Mutating a minibinder against a bacterial four helix bundle protein

A tryptophan near the end of the last helix marked the site on the target, a bacterial four helix bundle protein. An 85-residue minibinder was modelled with its strands lying across that helix and reaching the target's N-terminal loop. All structures and binding effects described here came from computational prediction, and none from laboratory measurement.

Target sequence: MVQKPKKLLNTHEDLEVYQIAFNLAMEIFELSKKFPGSEKYSLIDQIRRSSRSVCANLAEAWRRRRYKGSFLLRLNDAEAEAAESQVWLKFAVKCQYLDIETGRKLYGQYNKVLGLIVIMTNNADKWLLKTPKSPKP

Starting binder: MKRNEITIEVYRFKNEFGGDLIVIGIFIKDLDDDDDDDDDNIIIASLVNDIYSLYYIIDGYVGEFKTADLDVFLAELAEVLREAM

Predicted complex (target, then binder):
């Protein structure tokens, strides 16, 4: 059997959810260049901010895996920003700045981001850094 | 033979523009392992935008696989499951 390439899970960039979110943010950056200039400080600014914030919150969640509450808080923020990005995508399609096929593709990819975050949230204990158990107060 | 506990979570998301997402999380815990600190093996299977995807963490190592072909996907999933169990 041919051995498949594998790498040790090491950084937030190894997470599938991060890779998808980053690619989405870059696609939105490129697509939004074609949105009307009148949207520069509104829809363009908002969708770029929210799509990038998903990535930032996921990176922060990865670094906060020492404490379950901190980890979950950042995952929840990433989830909220992904849902917000879907709202802006819907506006972009309804305003005819994006065609419906492109909207479907990006919306679907954000659905995958949401699903992966939900899975991580429901299984948070599996992602925490291993530390000696502390006595409870 | 190993005894394994397998947990499966299934999530379905509506796409406002058509085409639903299915995401499946598969978690495999070795019940014969006395080390409580060992992590479960994790397999994420999904269908989005007509692409079948696998992402998996087995013994701390990440693997990935994507295909548009269901039969290829199922064959790869079976191989990954065998490795994880």

Each variant was made from the best design so far, the parent, and compared with it. Mutated residues always belonged to the binder, and the partners they touched belonged to the target.

The first variant, Asp37Glu, lengthened an acidic loop residue that rested against the target's Lys130. The prediction was that, if tested, it should come out level with the parent. Glu37 touched the same lysine with the same charge, so the extra carbon apparently mattered little. Asp37 stayed.

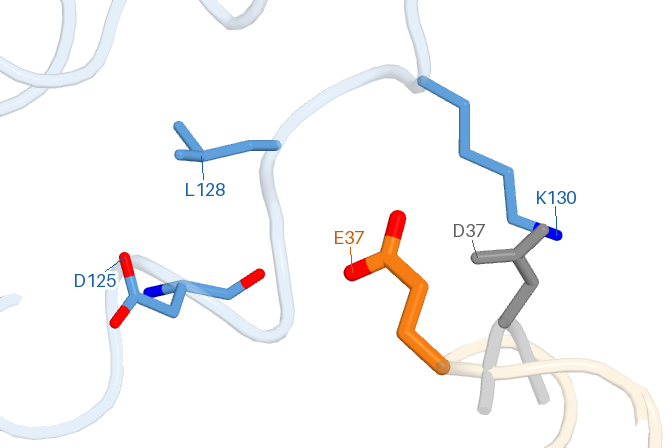
Asp37Glu near the target's Asp125, Leu128 and Lys130, with the old side chain gray, the new one orange and target residues blue. Here and below, any dashes link polar atoms that lie close in one sampled model; the text follows the consensus of the predictions, so the two can differ.

Phe17Val, Asp37Ser, Tyr55Phe and Tyr61His came together. Phe17 sat among the target's Lys90, Val93, Ile100, Gly103, Arg104 and Tyr107, and Asp37 touched Lys130. Tyr55 hydrogen bonded to the Asp14 backbone and lay against Leu15 and Glu16, while Tyr61 covered Lys6, Lys7 and Leu8. With these installed, the binder was predicted to be far inferior, and they were dropped. It could not be placed reliably on the target. Valine was probably too small for the Phe17 pocket, and Phe55 lacked a hydroxyl to bond with, but no single cause was isolated.

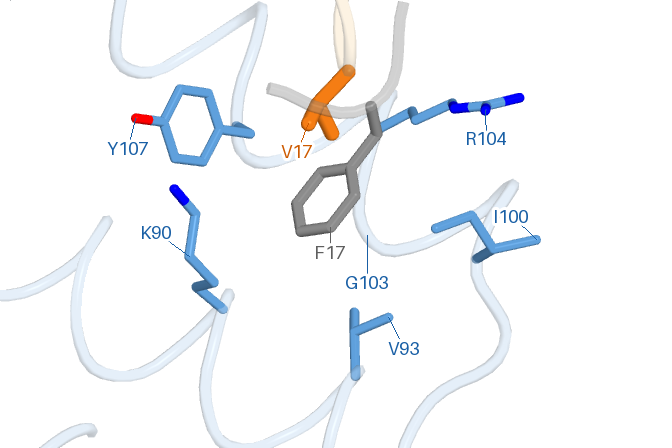
Phe17Val with the target's Lys90, Val93, Ile100, Gly103, Arg104 and Tyr107.

Ile57Phe enlarged a fourth-strand residue that contacted the target's Leu9 and Trp127. I'd call it a predicted loser for binding, and Ile57 remained. The ring kept both partners, but the binder's Ser46 stopped packing against Lys112 and its Asn49 lost a hydrogen bond to the Lys105 backbone. The added bulk may have nudged the sheet out of place.

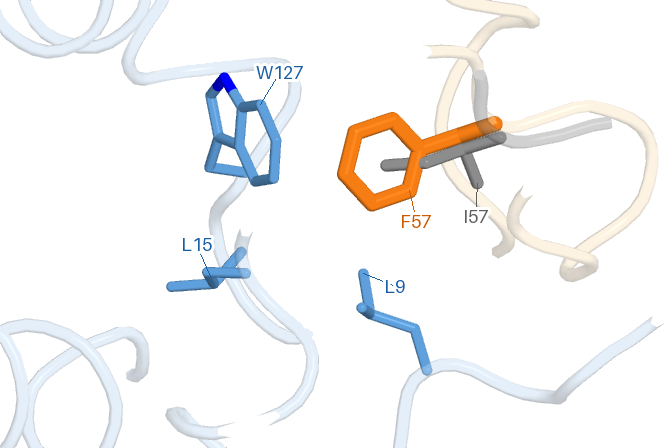
Ile57Phe with the target's Leu9, Leu15 and Trp127.

Asp40Arg, Ser46Glu, Ser53Asn and Tyr56Glu followed. Asp40 formed a salt bridge with the target's Lys126, and Ser46 hydrogen bonded to Lys112. Ser53 only grazed Lys112, as Tyr56 did Lys4 and Lys6. This variant was expected to come out behind the parent and was set aside. Arg40 bonded to the Lys126 backbone, Glu46 and Asn53 found no lasting partner, and Glu56 brushed Met1. The binder shifted, moving its Ile42 from Trp127 to Ile119. Losing the two lysine interactions plausibly contributed.

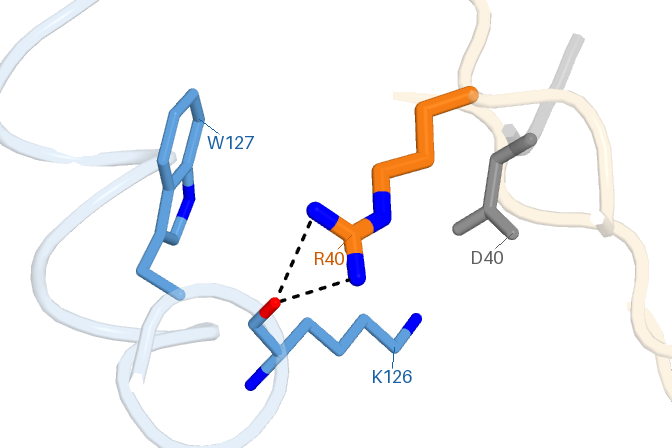
Asp40Arg with the target's Lys126 and Trp127, the old binder superimposed on the new pose.

Glu79Tyr changed a residue in the binder's helix that had no consistent target contact. With tyrosine installed, the binder was modelled as equivalent, so the parent stood. Tyr79 reached the target's Gln3, but a contact with that probably mobile tail seemed to be worth little.

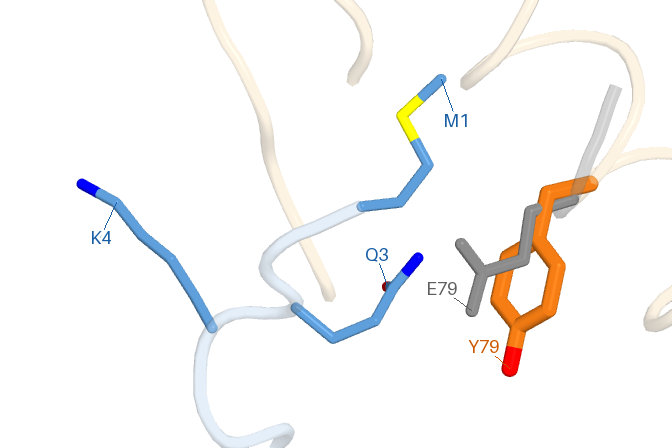
Glu79Tyr with the target's Met1, Gln3 and Lys4.

Tyr11His altered a first-strand residue that lay on the target's Val118 and Ile119 and hydrogen bonded to Asn122. I'd call it a predicted winner, and it became the parent. His11 retained only Ile119, while the binder's Glu9 picked up a hydrogen bond to Asn122 and its Asp37 left Lys130. The smaller ring may have fitted more easily against the helix, leaving Asn122 to the glutamate.

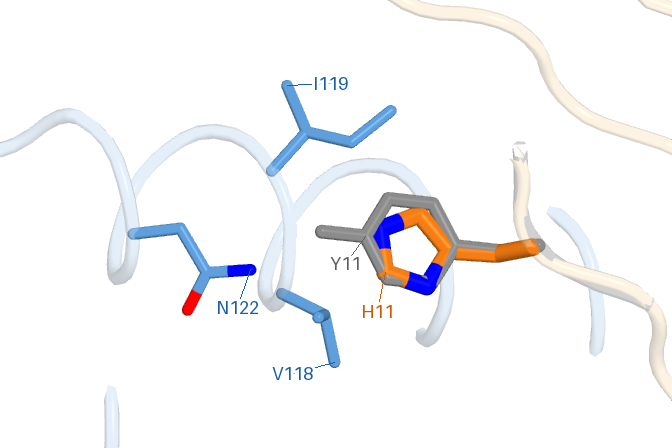
Tyr11His with the target's Val118, Ile119 and Asn122.

Glu9Leu, Ile57Val, Glu64Asp and Glu83Gln were combined. Glu9 lay on the target's Ile119 and hydrogen bonded to Asn122 and Asn123, and Ile57 touched Leu9 and Trp127. Glu64 skimmed Gln19, and Glu83 had no stable partner in this parent. The prediction put the variant far behind, and it was discarded. The binder's new leucine kept Ile119 but could not bond to the asparagines, Val57 fell short of Trp127, and the binder's His11 and Ile44 both lost Ile119. A salt bridge from Asp64 to Lys4 and a hydrogen bond from Gln83 to Lys6 evidently did not compensate.

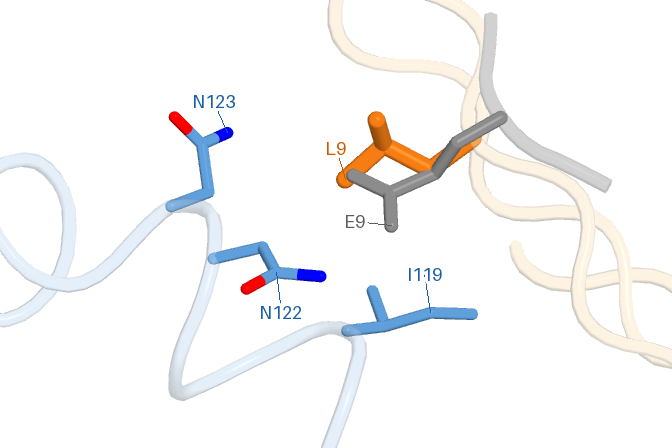
Glu9Leu with the target's Ile119, Asn122 and Asn123.

Phe13Leu trimmed a first-strand residue that contacted the target's Asn111, Leu114 and Gly115. With leucine installed, the binder was predicted to be superior, and the mutation was carried forward. Leu13 kept Asn111 and Leu114 and gave up Gly115. No new contact explained the gain, though a smaller hydrophobic side chain may have let the strand settle more comfortably.

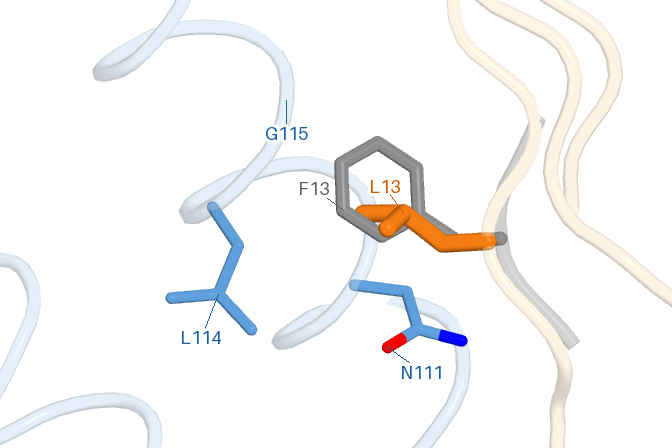
Phe13Leu with the target's Asn111, Leu114 and Gly115.

Asp39Asn removed the charge from a loop residue salt bridged to the target's Lys130. I'd call it neutral for predicted binding, and the parent was unchanged. Asn39 only brushed Lys126 and Lys130, and the binder's Phe17 lost a backbone hydrogen bond to Arg104. The salt bridge, probably exposed to water, appeared dispensable.

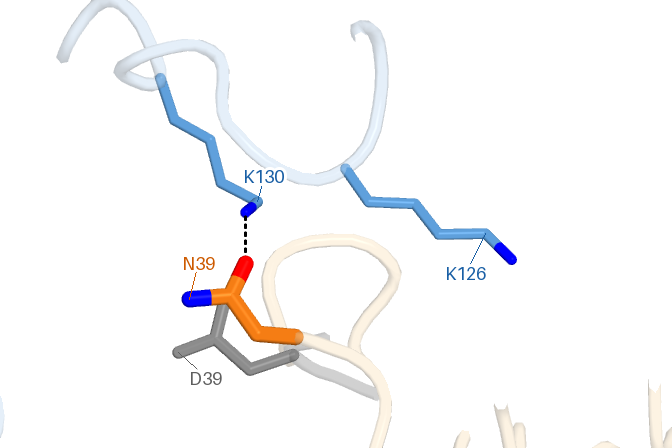
Asp39Asn with the target's Lys126 and Lys130.

Val62Ser changed a fifth-strand residue that paired with the backbone of the target's Lys7 and packed against Leu9. If tested, it was expected to trail the parent, so Val62 stayed. Serine kept the pairing and added a hydrogen bond to the Lys7 backbone, but lost Leu9, and the binder's Tyr55 lost Leu15. Valine, hydrophobic and well suited to strands, probably supported this edge better.

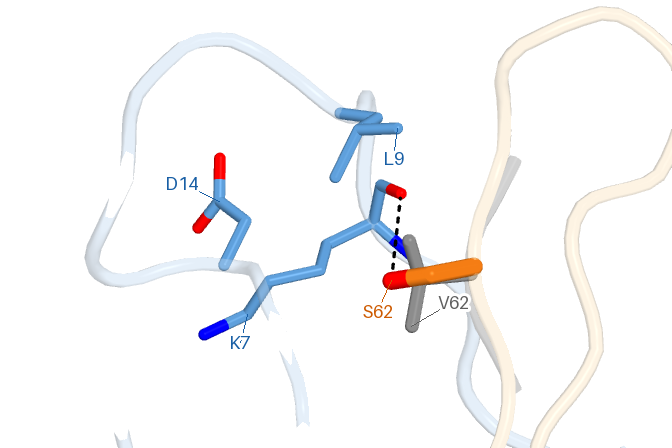
Val62Ser with the target's Lys7, Leu9 and Asp14.

His11Tyr, Leu13Phe, Val62Ser and Ala68Ser went in together. His11 touched the target's Ile119, Leu13 touched Asn111 and Leu114, Val62 held Lys7 and Leu9, and Ala68 had no regular partner. With these installed, the binder was computed to be far inferior, and none was kept. The larger rings recovered their old contacts, while the binder's Glu9 lost Ile119 and its bond to Asn122. Ser62 still reached Leu9 this time, and Ser68 stayed clear of the target. The result fitted the single mutations, which had favored histidine, leucine and valine at positions 11, 13 and 62.

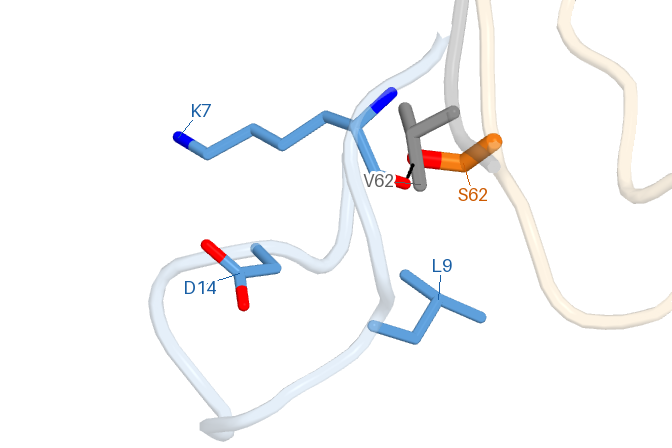
Val62Ser with the target's Lys7, Leu9 and Asp14.

Asp36Leu replaced a loop residue that grazed the target's Lys133. I'd call it neutral in the prediction, and it was not adopted. Leucine grazed the same lysine, suggesting that the position was too peripheral for its chemistry to count.

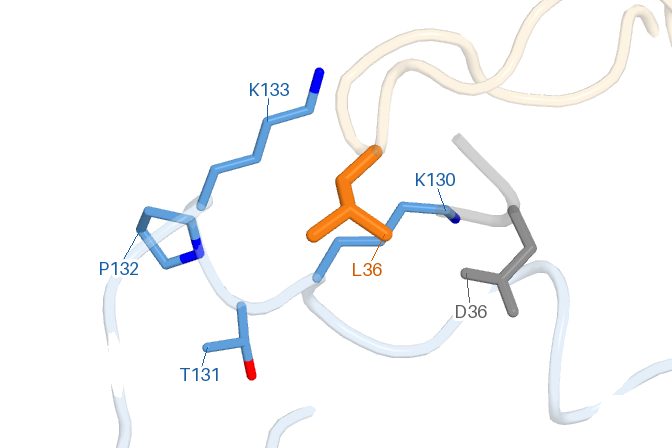
Asp36Leu with the target's Lys130, Thr131, Pro132 and Lys133, the old binder superimposed on the new pose.

His11Phe swapped the ring that rested on the target's Ile119. This variant was predicted to finish behind the parent, and His11 was retained. Phe11 lay on Gly115 and Val118 instead, and the binder's Glu9 traded packing on Ile119 for Asn122. As phenylalanine and tyrosine both fared worse than histidine, the position seemed to prefer a compact, polar ring.

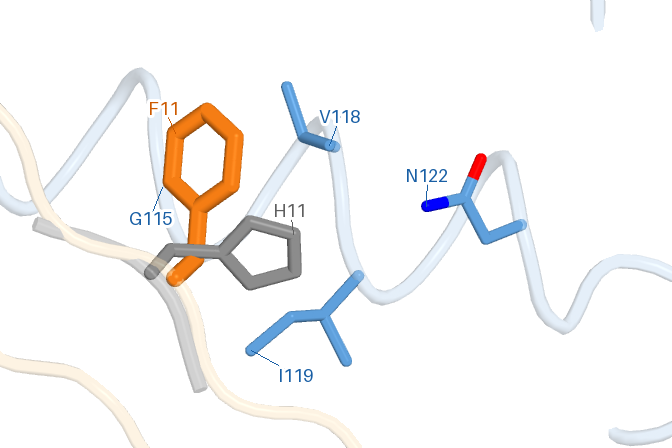
His11Phe with the target's Gly115, Val118, Ile119 and Asn122.

Glu9Arg, Asp36Glu, Asp38Gly and Tyr55Ser formed another variant. Glu9 engaged the target's Ile119, Asn122 and Asn123, while Asp36 and Asp38 skimmed Lys133 and Lys130, respectively. Tyr55 bonded to the Asp14 backbone and covered Leu15 and Glu16. With these installed, the binder was modelled as far inferior, and the parent stood. Arg9 hardly reached the glutamate's partners, although the binder's His11 gained a bond to Asn122. Ser55 bonded to Glu16 but abandoned Asp14 and Leu15, Glu36 lost touch, and Gly38 remained marginal. Positions 9 and 55 were the likeliest causes, though neither was tried alone.

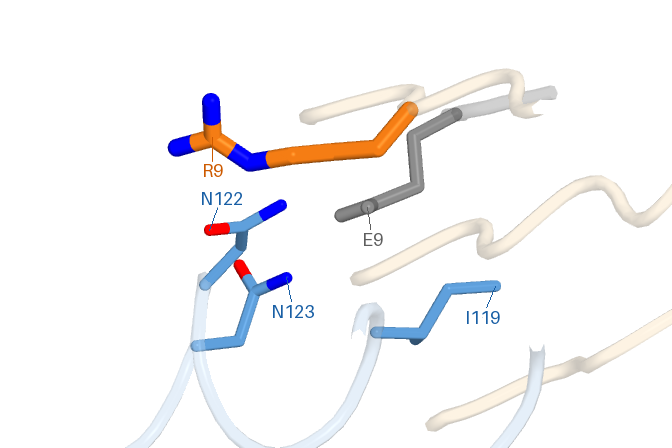
Glu9Arg with the target's Ile119, Asn122 and Asn123.

Phe65Asp put a charge on a fifth-strand residue with no persistent target contact. I'd call it neutral for predicted binding, and Phe65 stayed. Asp65 formed a salt bridge with the target's Lys4, another contact with the tail that apparently added little.

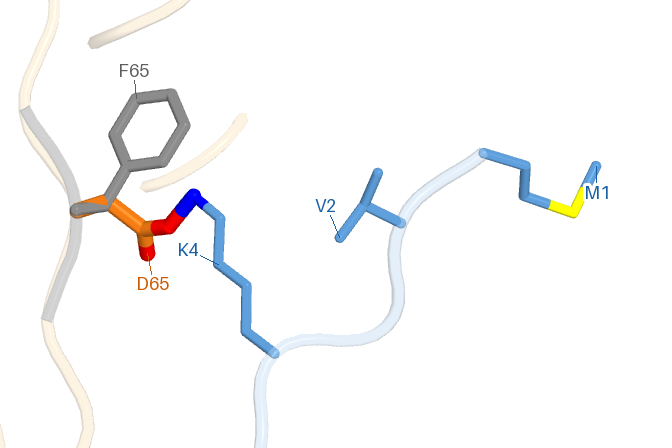
Phe65Asp with the target's Met1, Val2 and Lys4.

Leu21Thr, Asp34Pro, Asp39Asn and Ile44Phe were made at once. Leu21 lay against the target's Asn111 and Lys112, Asp34 had no steady partner, Asp39 paired with Lys130, and Ile44 touched Leu116. If tested, this variant was expected to come out ahead, and it became the parent. Thr21 kept both partners and hydrogen bonded to the Gly108 backbone, while Phe44 spanned Leu116 and Trp127. The binder's Val23 gained Lys112 and Leu116, and Pro34 and Asn39 made no lasting contact. Asp39Asn alone had been neutral, and the new contacts pointed to Thr21 and Phe44, but their shares could not be separated.

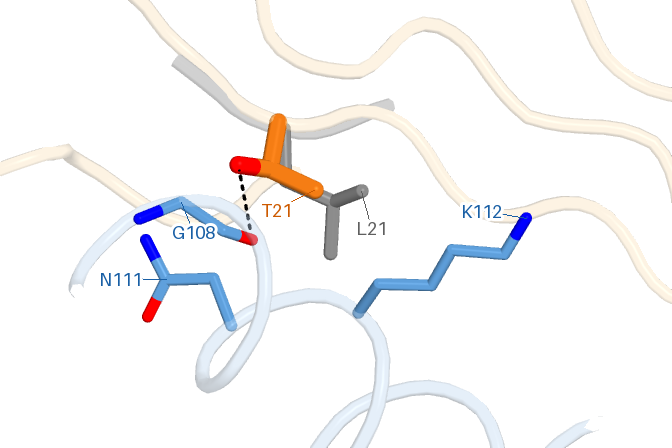
Leu21Thr with the target's Gly108, Asn111 and Lys112.

Asp38Ser, Asn49Met, Tyr56Asn and Tyr61Leu were also combined. Asp38 brushed the target's Lys130, Asn49 hydrogen bonded to the Lys105 backbone, Tyr56 had no stable contact, and Tyr61 rested on Lys6 and Leu8. With these installed, the binder was predicted to be far inferior, and they were rejected. Ser38 and Asn56 changed little locally, but Met49 merely grazed Lys112 and Leu61 came away from the target. The binder moved, breaking its Thr21 bond to Gly108 and its Asp40 salt bridge to Lys126. Asn49 and Tyr61 may have helped hold it in register.

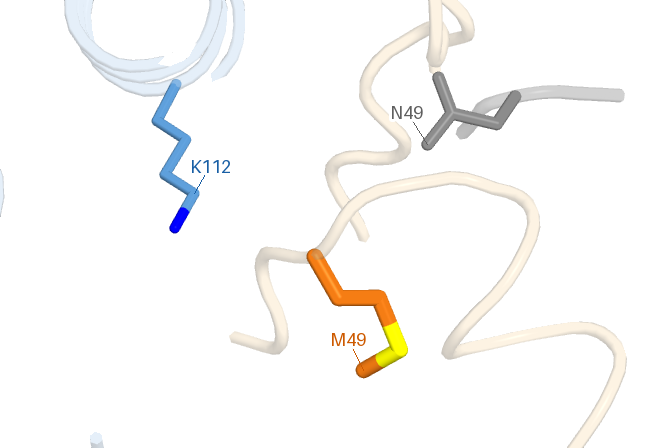
Asn49Met with the target's Lys112, the old binder superimposed on the new pose.

The best design carried Tyr11His, Phe13Leu, Leu21Thr, Asp34Pro, Asp39Asn and Ile44Phe. It was predicted to bind far better than the starting binder, with a confidently modelled interface.

Final binder: MKRNEITIEVHRLKNEFGGDTIVIGIFIKDLDDPDDDDNDNIIFASLVNDIYSLYYIIDGYVGEFKTADLDVFLAELAEVLREAM

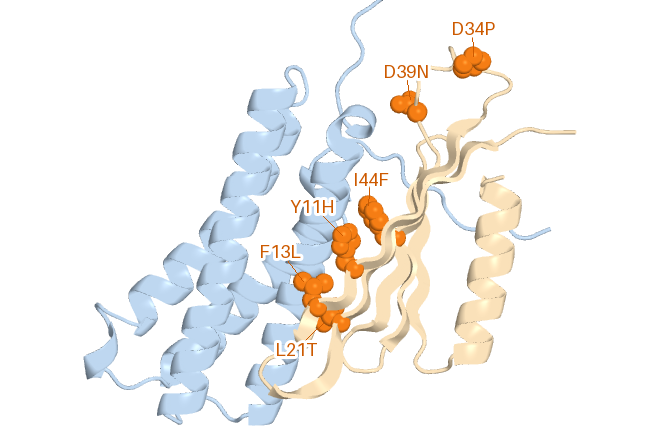
The final complex, with the target pale blue, the binder pale orange and side chains that differ from the start as orange spheres.

The predictions favored a sheet fitted closely to the target's last helix. Single mutations supported compact His11 by the target's Ile119 and Leu13 by Asn111, isoleucine over phenylalanine at binder position 57 between the target's Leu9 and Trp127, and valine over serine at position 62, which paired with the Lys7 backbone.

Evidence from combined mutations was less direct. It favored large aromatics on the binder where the target offered room: Phe17 in the pocket by Val93, Ile100 and Tyr107, Phe44 against Leu116 and Trp127, Tyr55 by Leu15, and Tyr61 over Lys6 and Leu8. It also favored hydrogen bonds from the binder's Glu9 to Asn122 and Asn123, Thr21 to Gly108, Ser46 to Lys112 and Asn49 to Lys105, along with a salt bridge from Asp40 to Lys126.

The predictions argued against larger rings at binder positions 11, 13 and 57, and against stripping away those aromatic and polar anchors. Changing contacts with the target's extreme N-terminus, Lys130 or Lys133 made little difference to computed binding.